Nanobody substitutions at the surface of a HicA family toxin

The target is a HicA family toxin from a type II toxin-antitoxin system of Acidobacteriota, and the chain shown may be one domain of the protein. The binding site combines helices and loops with part of a strand, and mixes hydrophobic side chains with many charged ones.

Target sequence: MSKCEKLLAKAKGSTNNFRFADLCKLAECYGWDLKNQEGSHRIYKNAELDVTHGCRQTFQNENGKAKPYQVKQLLSAIEHLEVKNEK

Starting nanobody: QVQLQESGGGLVQPGGSLRLSCAASGFTSPIFFERWYRQAPGEEREFVAFIILSSGTTNYADSVKGRFTISRDNGKNTLYLQMNSLKPEDTAVYFCVARDDDARTSWGQGTQVTVSS

Predicted starting complex, target first:
């Protein structure tokens, strides 16, 4: 299992106490690119998705931790990415 | 890091086909994800297709779905884009992009595709 796939599995196992850096790395693995930073917020975009399927992701750094709902949002967007290609 | 070399571009009539290749070399980390992008003159780069190497998952822009097929020969470390039913609006420089297992991105130099009668 690749490093990127291990991060995905970790996030699916628990969204609580997920590290902010790991959330950013997970998004980067699956095609999100950092577009802007505003204080503790990072804005990521993935050109492979439209606005209704999680193209834009905003992550907040809370003392090195990710917010669980933002982890859940990214997981949902990755799911849309994978389902779009299934027959 | 990873070096990417595109080839297979050219001039083709509407309705024609081309197959683009992207040979990858110089890895320090396994490639996880590969993409094709394109850029027409005066336009921003546009996503075309991607492939995740370990799962074989693919995705396409709506504008090319059903006409273009992304694939990879892992033995040759070569990414392909089969382009069928080409239209004038497909005219662009096509870039391959690789993202490795450390999320590092490498771009190819691009290959020109021109669809004109």
């Amino acid at each position: 299992m690749s490093k990127c796939e291990k991060l995905l599995a970790k996030a699916k196992g628990s969204t609580n106490n997920f590290r902010f850096a790991d959330l950013c790395k997970l998004a980067e693995c699956y095609g999100w690119d950092l577009k802007n930073q505003e204080g503790s917020h990072r804005i990521y975009k993935n050109a492979e998705l439209d606005v209704t399927h999680g193209c834009r992701q905003t992550f907040q750094n809370e003392n090195g931790k990710a917010k669980p709902y933002q982890v859940k949002q990214l997981l949902s967007a990755i799911e849309h990415l994978e389902v779009k290609n299934e027959k | 890091q990873v070096q990417l070399q595109e080839s297979g571009g050219g001039l083709v009539q509407p309705g024609g086909s081309l197959r683009l290749s992207c040979a990858a070399s110089g890895f320090t980390s396994p490639i996880f994800f590969e993409r094709w992008y394109r850029q027409a003159p005066g336009e921003e780069r546009e996503f075309v297709a991607f492939i995740i190497l370990s799962s074989g998952t693919t995705n396409y822009a709506d504008s090319v779905k059903g006409r273009f097929t992304i694939s990879r020969d892992n033995g040759k470390n070569t990414l392909y884009l089969q382009m069928n039913s080409l239209k004038p609006e497909d005219t662009a420089v096509y870039f391959c992009v690789a993202r490795d297992d450390d999320a590092r991105t490498s771009w190819g130099q691009g290959t020109q595709v021109t669809v004109s009668s």

Numbering is sequential along each chain and follows no antibody scheme. All structures and binding outcomes here come from computed models, not measurements.

In the starting complex, the nanobody's CDR1 lies against target C4, E5, C29, Y30 and G31 and forms salt bridges with target D33 and E48. CDR2 reaches target L81 through N85, while CDR3 meets the target's N-terminus and its K25 to D33 stretch. Each mutant is built on and compared with the incumbent, the best design so far. Substitution positions always refer to the nanobody.

Mutant 1. With N to I at position 59, the nanobody is predicted to bind more weakly. N59, in CDR2, rests against target K84 and N85, whereas the mutant has no reliable placement. The contacts do not explain why isoleucine fares poorly among these particular neighbors, and the starting design remains the incumbent.

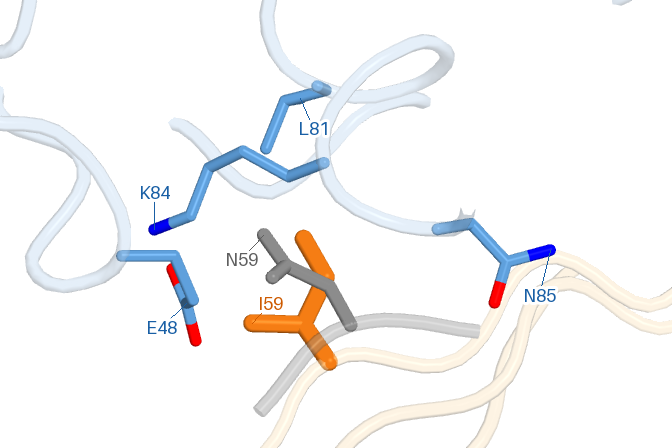
N to I at position 59 near target E48, L81, K84 and N85, with the old side chain gray, the new one orange and target residues blue. These views use one predicted model apiece and draw its polar contacts as dashes; some don't hold up in repeat predictions, and the text doesn't count them.

Mutant 2. F to V at position 50 and R to F at position 99 together weaken predicted binding. F50 in CDR2 covers target E48 and L81, while R99 in CDR3 pairs with target D33 and hydrogen bonds to the backbone of E28 and W32. Valine has less reach, and phenylalanine cannot supply those polar bonds. Either change could explain the uncertain pose, and neither is kept.

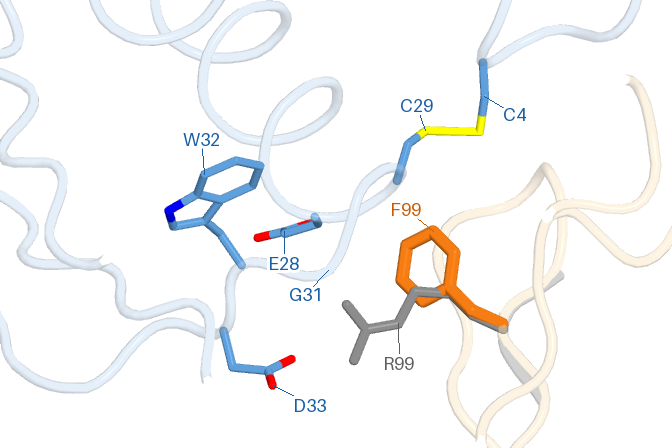
R to F at position 99, overlaid on the incumbent's pose, with target C4, E28, C29, G31, W32 and D33.

Mutant 3. Combining F to L at position 32 with F to V at position 33 gives a design predicted to bind more weakly. In CDR1, F32 sits against target C4, E5, C29 and Y30, and F33 against target Y30 and G31. Smaller aliphatic side chains may cover this patch poorly, although no dependable pose is available to check. Both rings stay.

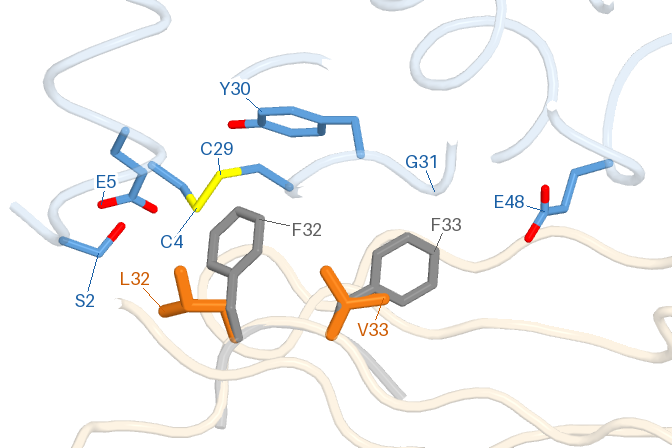
F to L at position 32 and F to V at position 33, with target S2, C4, E5, C29, Y30, G31 and E48.

Mutant 4. This mutant carries T to A at position 57 and T to I at position 58, and is predicted to bind more tightly. In CDR2, A57 retains threonine's contact with target E82 but not N85. Position 58, whose backbone already bonds to target N85, adds main-chain pairing with N85 and E86. Elsewhere, nanobody R35 gains contact with target E48, and N59 loses its packing against target N85. The target's tail may settle better along CDR2, but neither substitution can be credited alone. Both enter the incumbent.

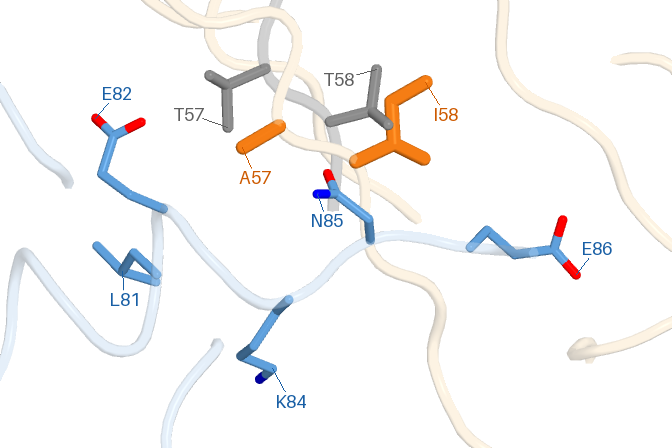
T to A at position 57 and T to I at position 58, with target L81, E82, K84, N85 and E86.

Mutant 5. S to T at position 54 leaves predicted binding about the same. Both small hydroxyl-bearing residues lie against target E5 from CDR2, so the added methyl group appears to fit without contributing. The incumbent retains serine.

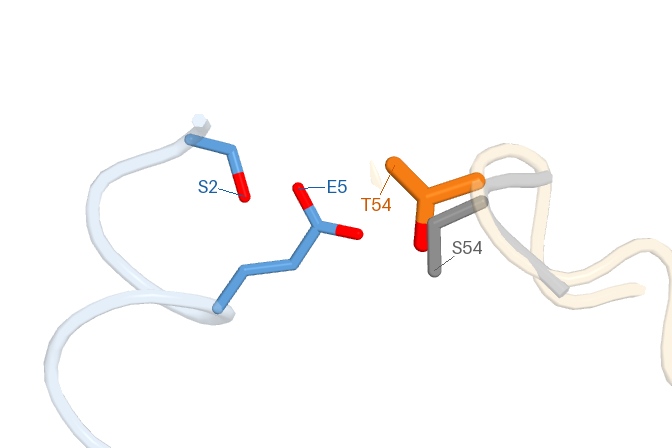
S to T at position 54, with target S2 and E5.

Mutant 6. After I to Q at position 58, the design is predicted to bind about as tightly as the incumbent. The backbone bonds from I58 to target N85 and E86 give way to only glancing contact. This suggests that neither those bonds nor a hydrophobic side chain here is essential. I58 stays.

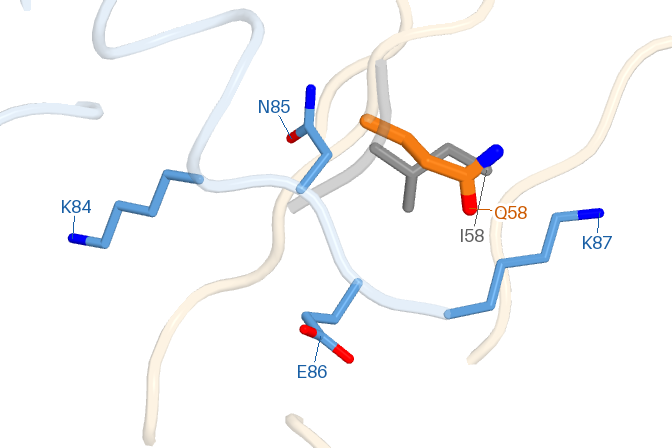
I to Q at position 58, with target K84, N85, E86 and K87.

Mutant 7. D to N at position 101 yields a nanobody predicted to bind far more weakly. D101, in CDR3, hydrogen bonds to target S2 and to the backbone of K3 and C4, at the start of a helix. A carboxylate suits the exposed NH groups and partial positive charge of such a helix end. Asparagine is similar in size but neutral, and the mutant cannot be placed with certainty, so the charge probably matters. D101 is retained.

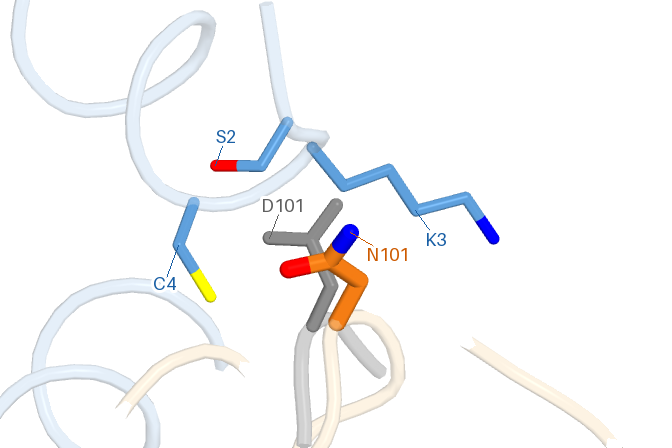
D to N at position 101, with target S2, K3 and C4.

Mutant 8. Predicted binding is essentially unchanged by I to V at position 58. Valine keeps main-chain pairing with target N85 but loses the bond to E86. As with glutamine, side-chain identity seems to matter little, and the incumbent stands.

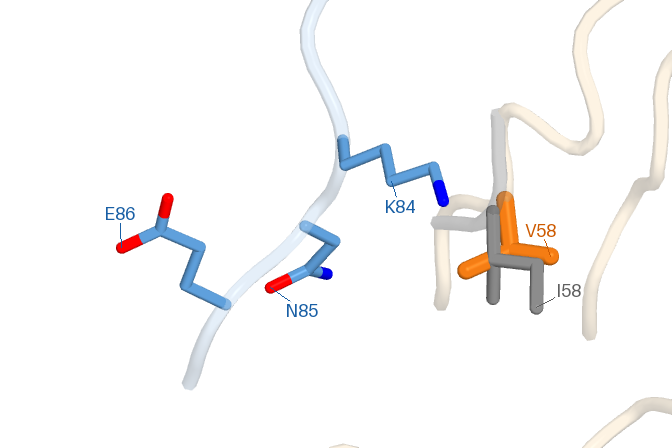
I to V at position 58, with target K84, N85 and E86.

Mutant 9. With F to L at position 32 and D to Q at position 101, the design is predicted to bind much more weakly. The ring against target C4, C29 and Y30 and the carboxylate at the target's first helix are both gone, and no clear pose emerges. Mutant 7 suggests that losing the charge could suffice, leaving leucine's share unknown. Both are discarded.

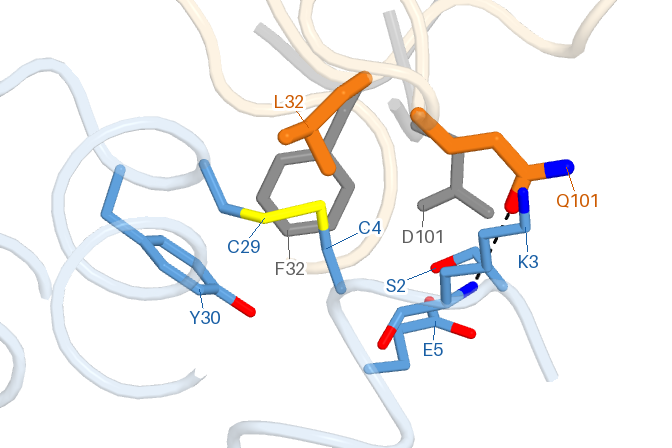
F to L at position 32 and D to Q at position 101, with target S2, K3, C4, E5, C29 and Y30.

Mutant 10. Pairing I to F at position 58 with D to N at position 101 sharply weakens predicted binding. The incumbent's bonds to target N85 and E86 and to the target's N-terminus cannot be traced in the unresolved complex. Since N101 alone carries a large penalty, little can be inferred about F58 except that it offers no rescue. Neither is adopted.

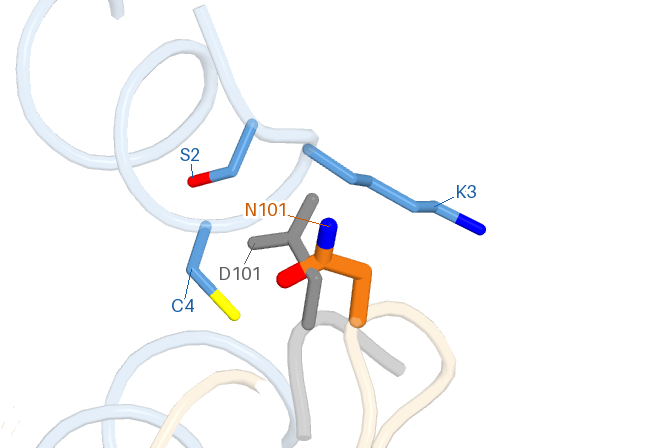
D to N at position 101, with target S2, K3 and C4.

Mutant 11. F to R at position 32, together with S to E at position 54, produces a design predicted to bind far more weakly. Arginine brings charge to the largely nonpolar patch of target C4, C29 and Y30, while glutamate replaces a serine beside the acidic target E5. Both are plausible liabilities, but without a trustworthy pose or single mutants they cannot be separated. The incumbent is unchanged.

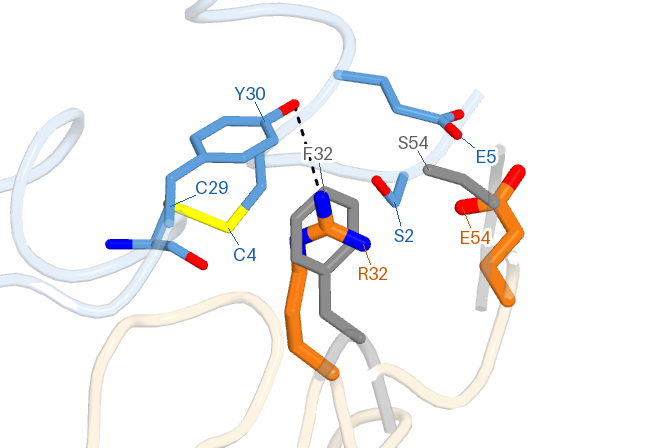
F to R at position 32 and S to E at position 54, with target S2, C4, E5, C29 and Y30.

Mutant 12. On changing I to L at position 52, the nanobody is predicted to bind more tightly. This CDR2 residue keeps its contact with target Y30 and now also reaches E82, probably because leucine branches farther from the backbone. Nanobody F32 gains contact with target E5, and F33 with target C29, while F50 loses target L81 and I58 loses a bond to target N85. The subtle reshaping appears to seat CDR1 better, and L52 joins the incumbent.

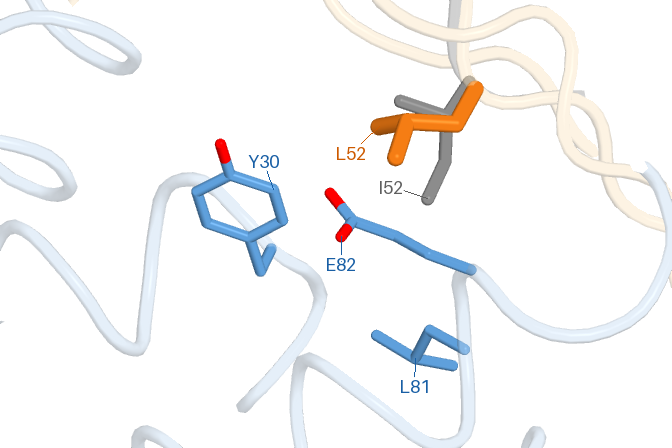
I to L at position 52, with target Y30, L81 and E82.

Mutant 13. A design with F to L at position 33 and R to Y at position 99 is predicted to bind much more weakly. It gives up the ring lying along target C29, Y30 and G31, and tyrosine cannot reproduce arginine's salt bridge to target D33 or its array of hydrogen-bond donors. The placement becomes uncertain, with the cost of each change unknown. Neither goes forward.

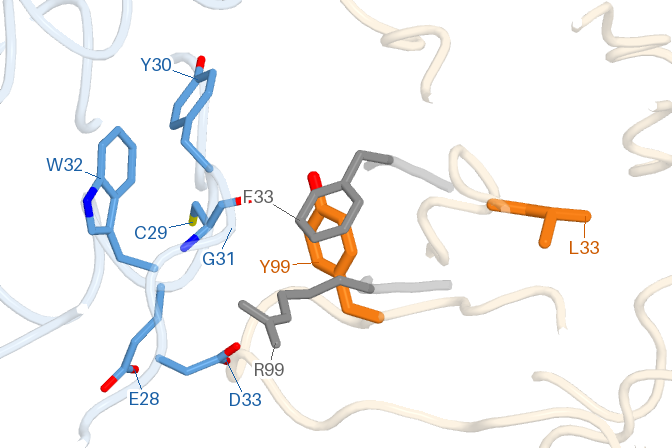
F to L at position 33 and R to Y at position 99, overlaid on the incumbent's pose, with target E28, C29, Y30, G31, W32 and D33.

Mutant 14. F to R at position 50 gives a mutant predicted to bind more tightly. Where phenylalanine touches only target E48, arginine forms a salt bridge with it, lies against L81 and bonds to the L81 backbone. New hydrogen bonds also link nanobody R35, S55 and N59 to target N46, E82 and E48, respectively, though R35 loses its packing against E48. A long, positive side chain apparently suits this acidic neighborhood, and R50 is carried forward.

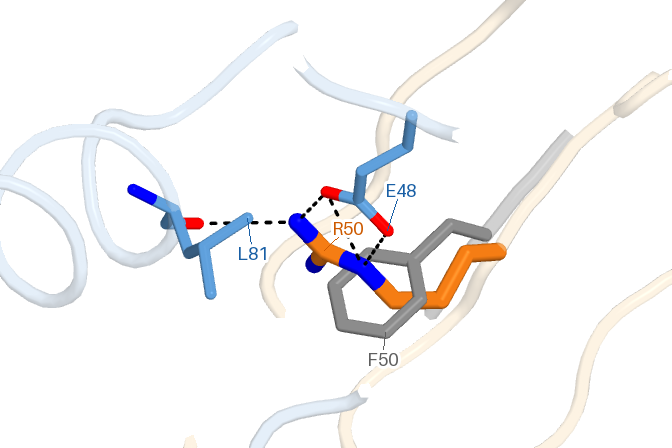
F to R at position 50, with target E48 and L81.

Mutant 15. With F to I at position 33 and N to I at position 59, predicted binding is far weaker. I33 holds no consistent contact where the ring met target C29, Y30 and G31. I59 trades side-chain hydrogen bonds to target E48 and N85 for contact with L81 and N85 and a backbone bond to N85. The nanobody shifts, drawing R50 toward target C29 and Y30 and F32 away from target C4, E5 and C29. A disrupted CDR1 patch may be responsible, but the substitutions are not separated, and both are dropped.

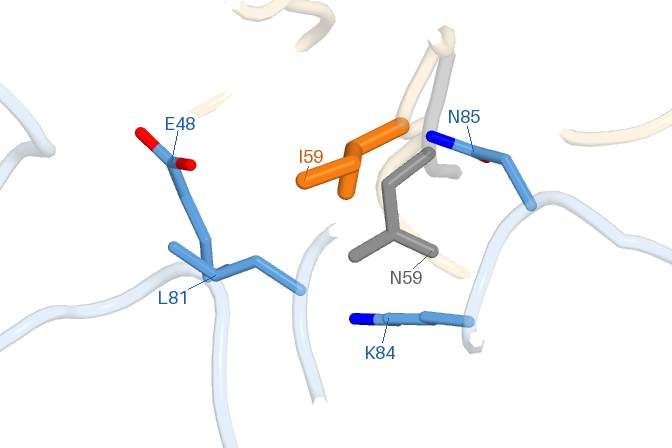
N to I at position 59, with target E48, L81, K84 and N85.

Mutant 16. R to Y at position 35 plus S to Y at position 54 makes a nanobody predicted to bind much more weakly. R35 in CDR1 forms a salt bridge with target E48 and hydrogen bonds to target N46 and the G31 backbone. Y35 removes the charge, and Y54 may crowd target E5, though the pose is too uncertain to tell. The incumbent holds.

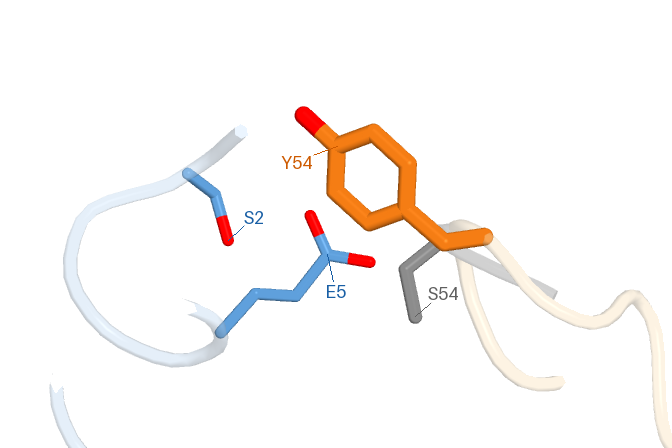
S to Y at position 54, overlaid on the incumbent's pose, with target S2 and E5.

Mutant 17. When S to Y at position 54 accompanies D to W at position 102, the design is predicted to bind far more weakly. D102 in CDR3 pairs with target K3, and its backbone bonds to target K25. Tryptophan forfeits the salt bridge, and both new residues add bulk near the target's first helix. No definite pose remains to show which matters more, and neither is kept.

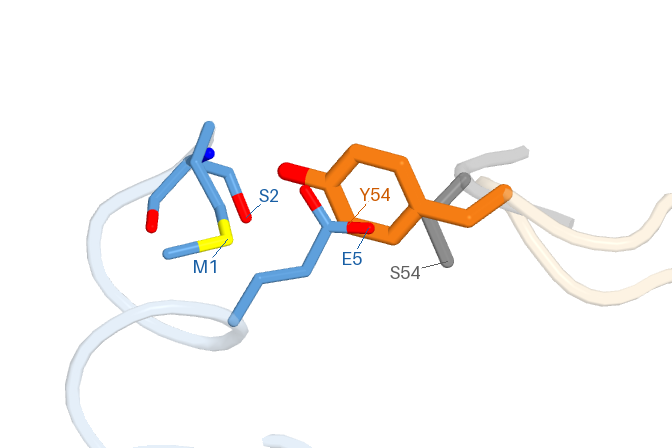
S to Y at position 54, overlaid on the incumbent's pose, with target M1, S2 and E5.

Mutant 18. F to L at position 32 and S to F at position 55 jointly cause a large drop in predicted binding. Leucine still touches target C4 and C29 but misses E5 and Y30. In CDR2, F55 merely leans on target E82, to which serine hydrogen bonds. Nanobody F33, R50 and A57 also lose contact with target C29, L81 and E82, respectively. The interface seems to loosen in both loops, and the pair is rejected.

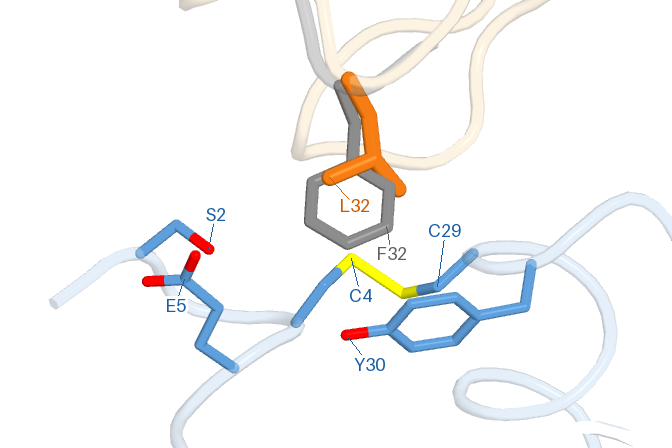
F to L at position 32, with target S2, C4, E5, C29 and Y30.

Mutant 19. Carrying R to F at position 50 and N to I at position 59, the nanobody is predicted to bind far more tightly. F50 gives up arginine's polar bonds but keeps contact with target E48 and L81. I59 exchanges hydrogen bonds to target E48 and N85 for packing against E48, L81, K84 and E86. Nanobody R35 trades its bond to target N46 for a salt bridge with D33, and S55 now bonds to the backbone of target E82. F50 and I59 plausibly form a hydrophobic cluster with target L81 and the aliphatic stems of nearby charged residues. This design differs from mutant 12 only by I59, which points to isoleucine as the source of the gain. Yet the same substitution lowers predicted binding in mutant 1, so its benefit appears to depend on one or more of L52, A57 and I58. Both substitutions are kept.

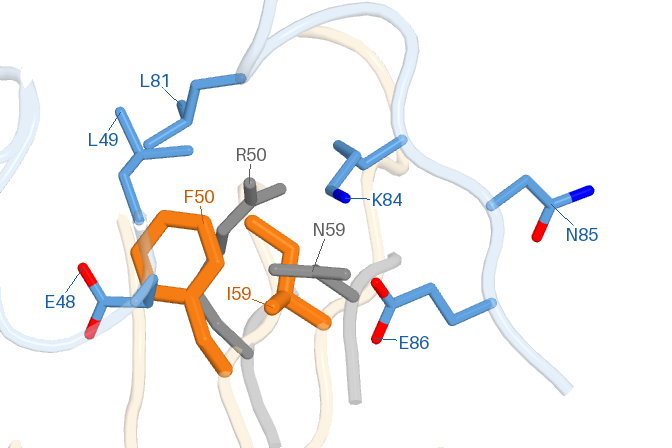
R to F at position 50 and N to I at position 59, with target E48, L49, L81, K84, N85 and E86.

Mutant 19 is the best design overall and is predicted to bind far more tightly than the starting nanobody, with a well-defined modelled interface. Its net changes are L52, A57, I58 and I59. Framework residues also engage the target's tail, with Y60 against target E86 and K87 and K65 paired with target E86.

Final nanobody: QVQLQESGGGLVQPGGSLRLSCAASGFTSPIFFERWYRQAPGEEREFVAFILLSSGAIIYADSVKGRFTISRDNGKNTLYLQMNSLKPEDTAVYFCVARDDDARTSWGQGTQVTVSS

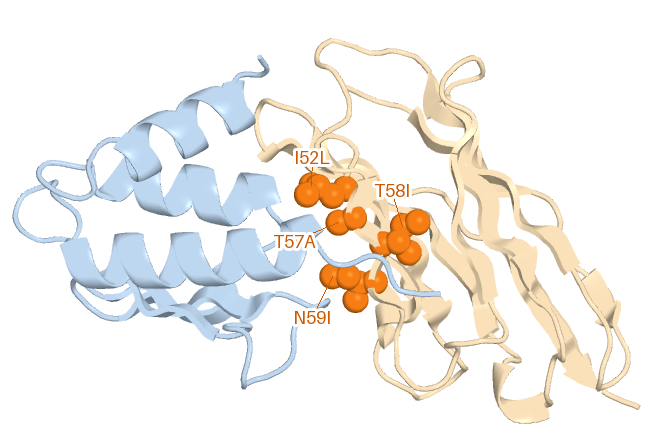
The whole final complex, with the target pale blue, the nanobody pale orange and side chains that differ from the start as orange spheres.

Against this target, the predictions favor a hydrophobic center bordered by matched charges. The clearest requirement is aspartate at nanobody position 101, capping the target's first helix. They also favor keeping phenylalanines at 32 and 33 over target C4 and C29 to G31, arginines at 35 and 99 toward target D33 and E48, and aspartate at 102 opposite target K3, although these are tested only in paired substitutions.

In CDR2, the predictions favor leucine at 52 between target Y30 and E82, and phenylalanine at 50 with isoleucine at 59 against target L81, in the presence of L52, A57 and I58. Arginine is preferred to phenylalanine at 50 when 59 is asparagine. Position 58 accepts isoleucine, valine or glutamine, and position 54 serine or threonine. The changes to avoid are neutralizing D101 and, less certainly, replacing the CDR1 rings, removing the other charged partners, or placing bulky or acidic side chains at 54 or a large ring at 55.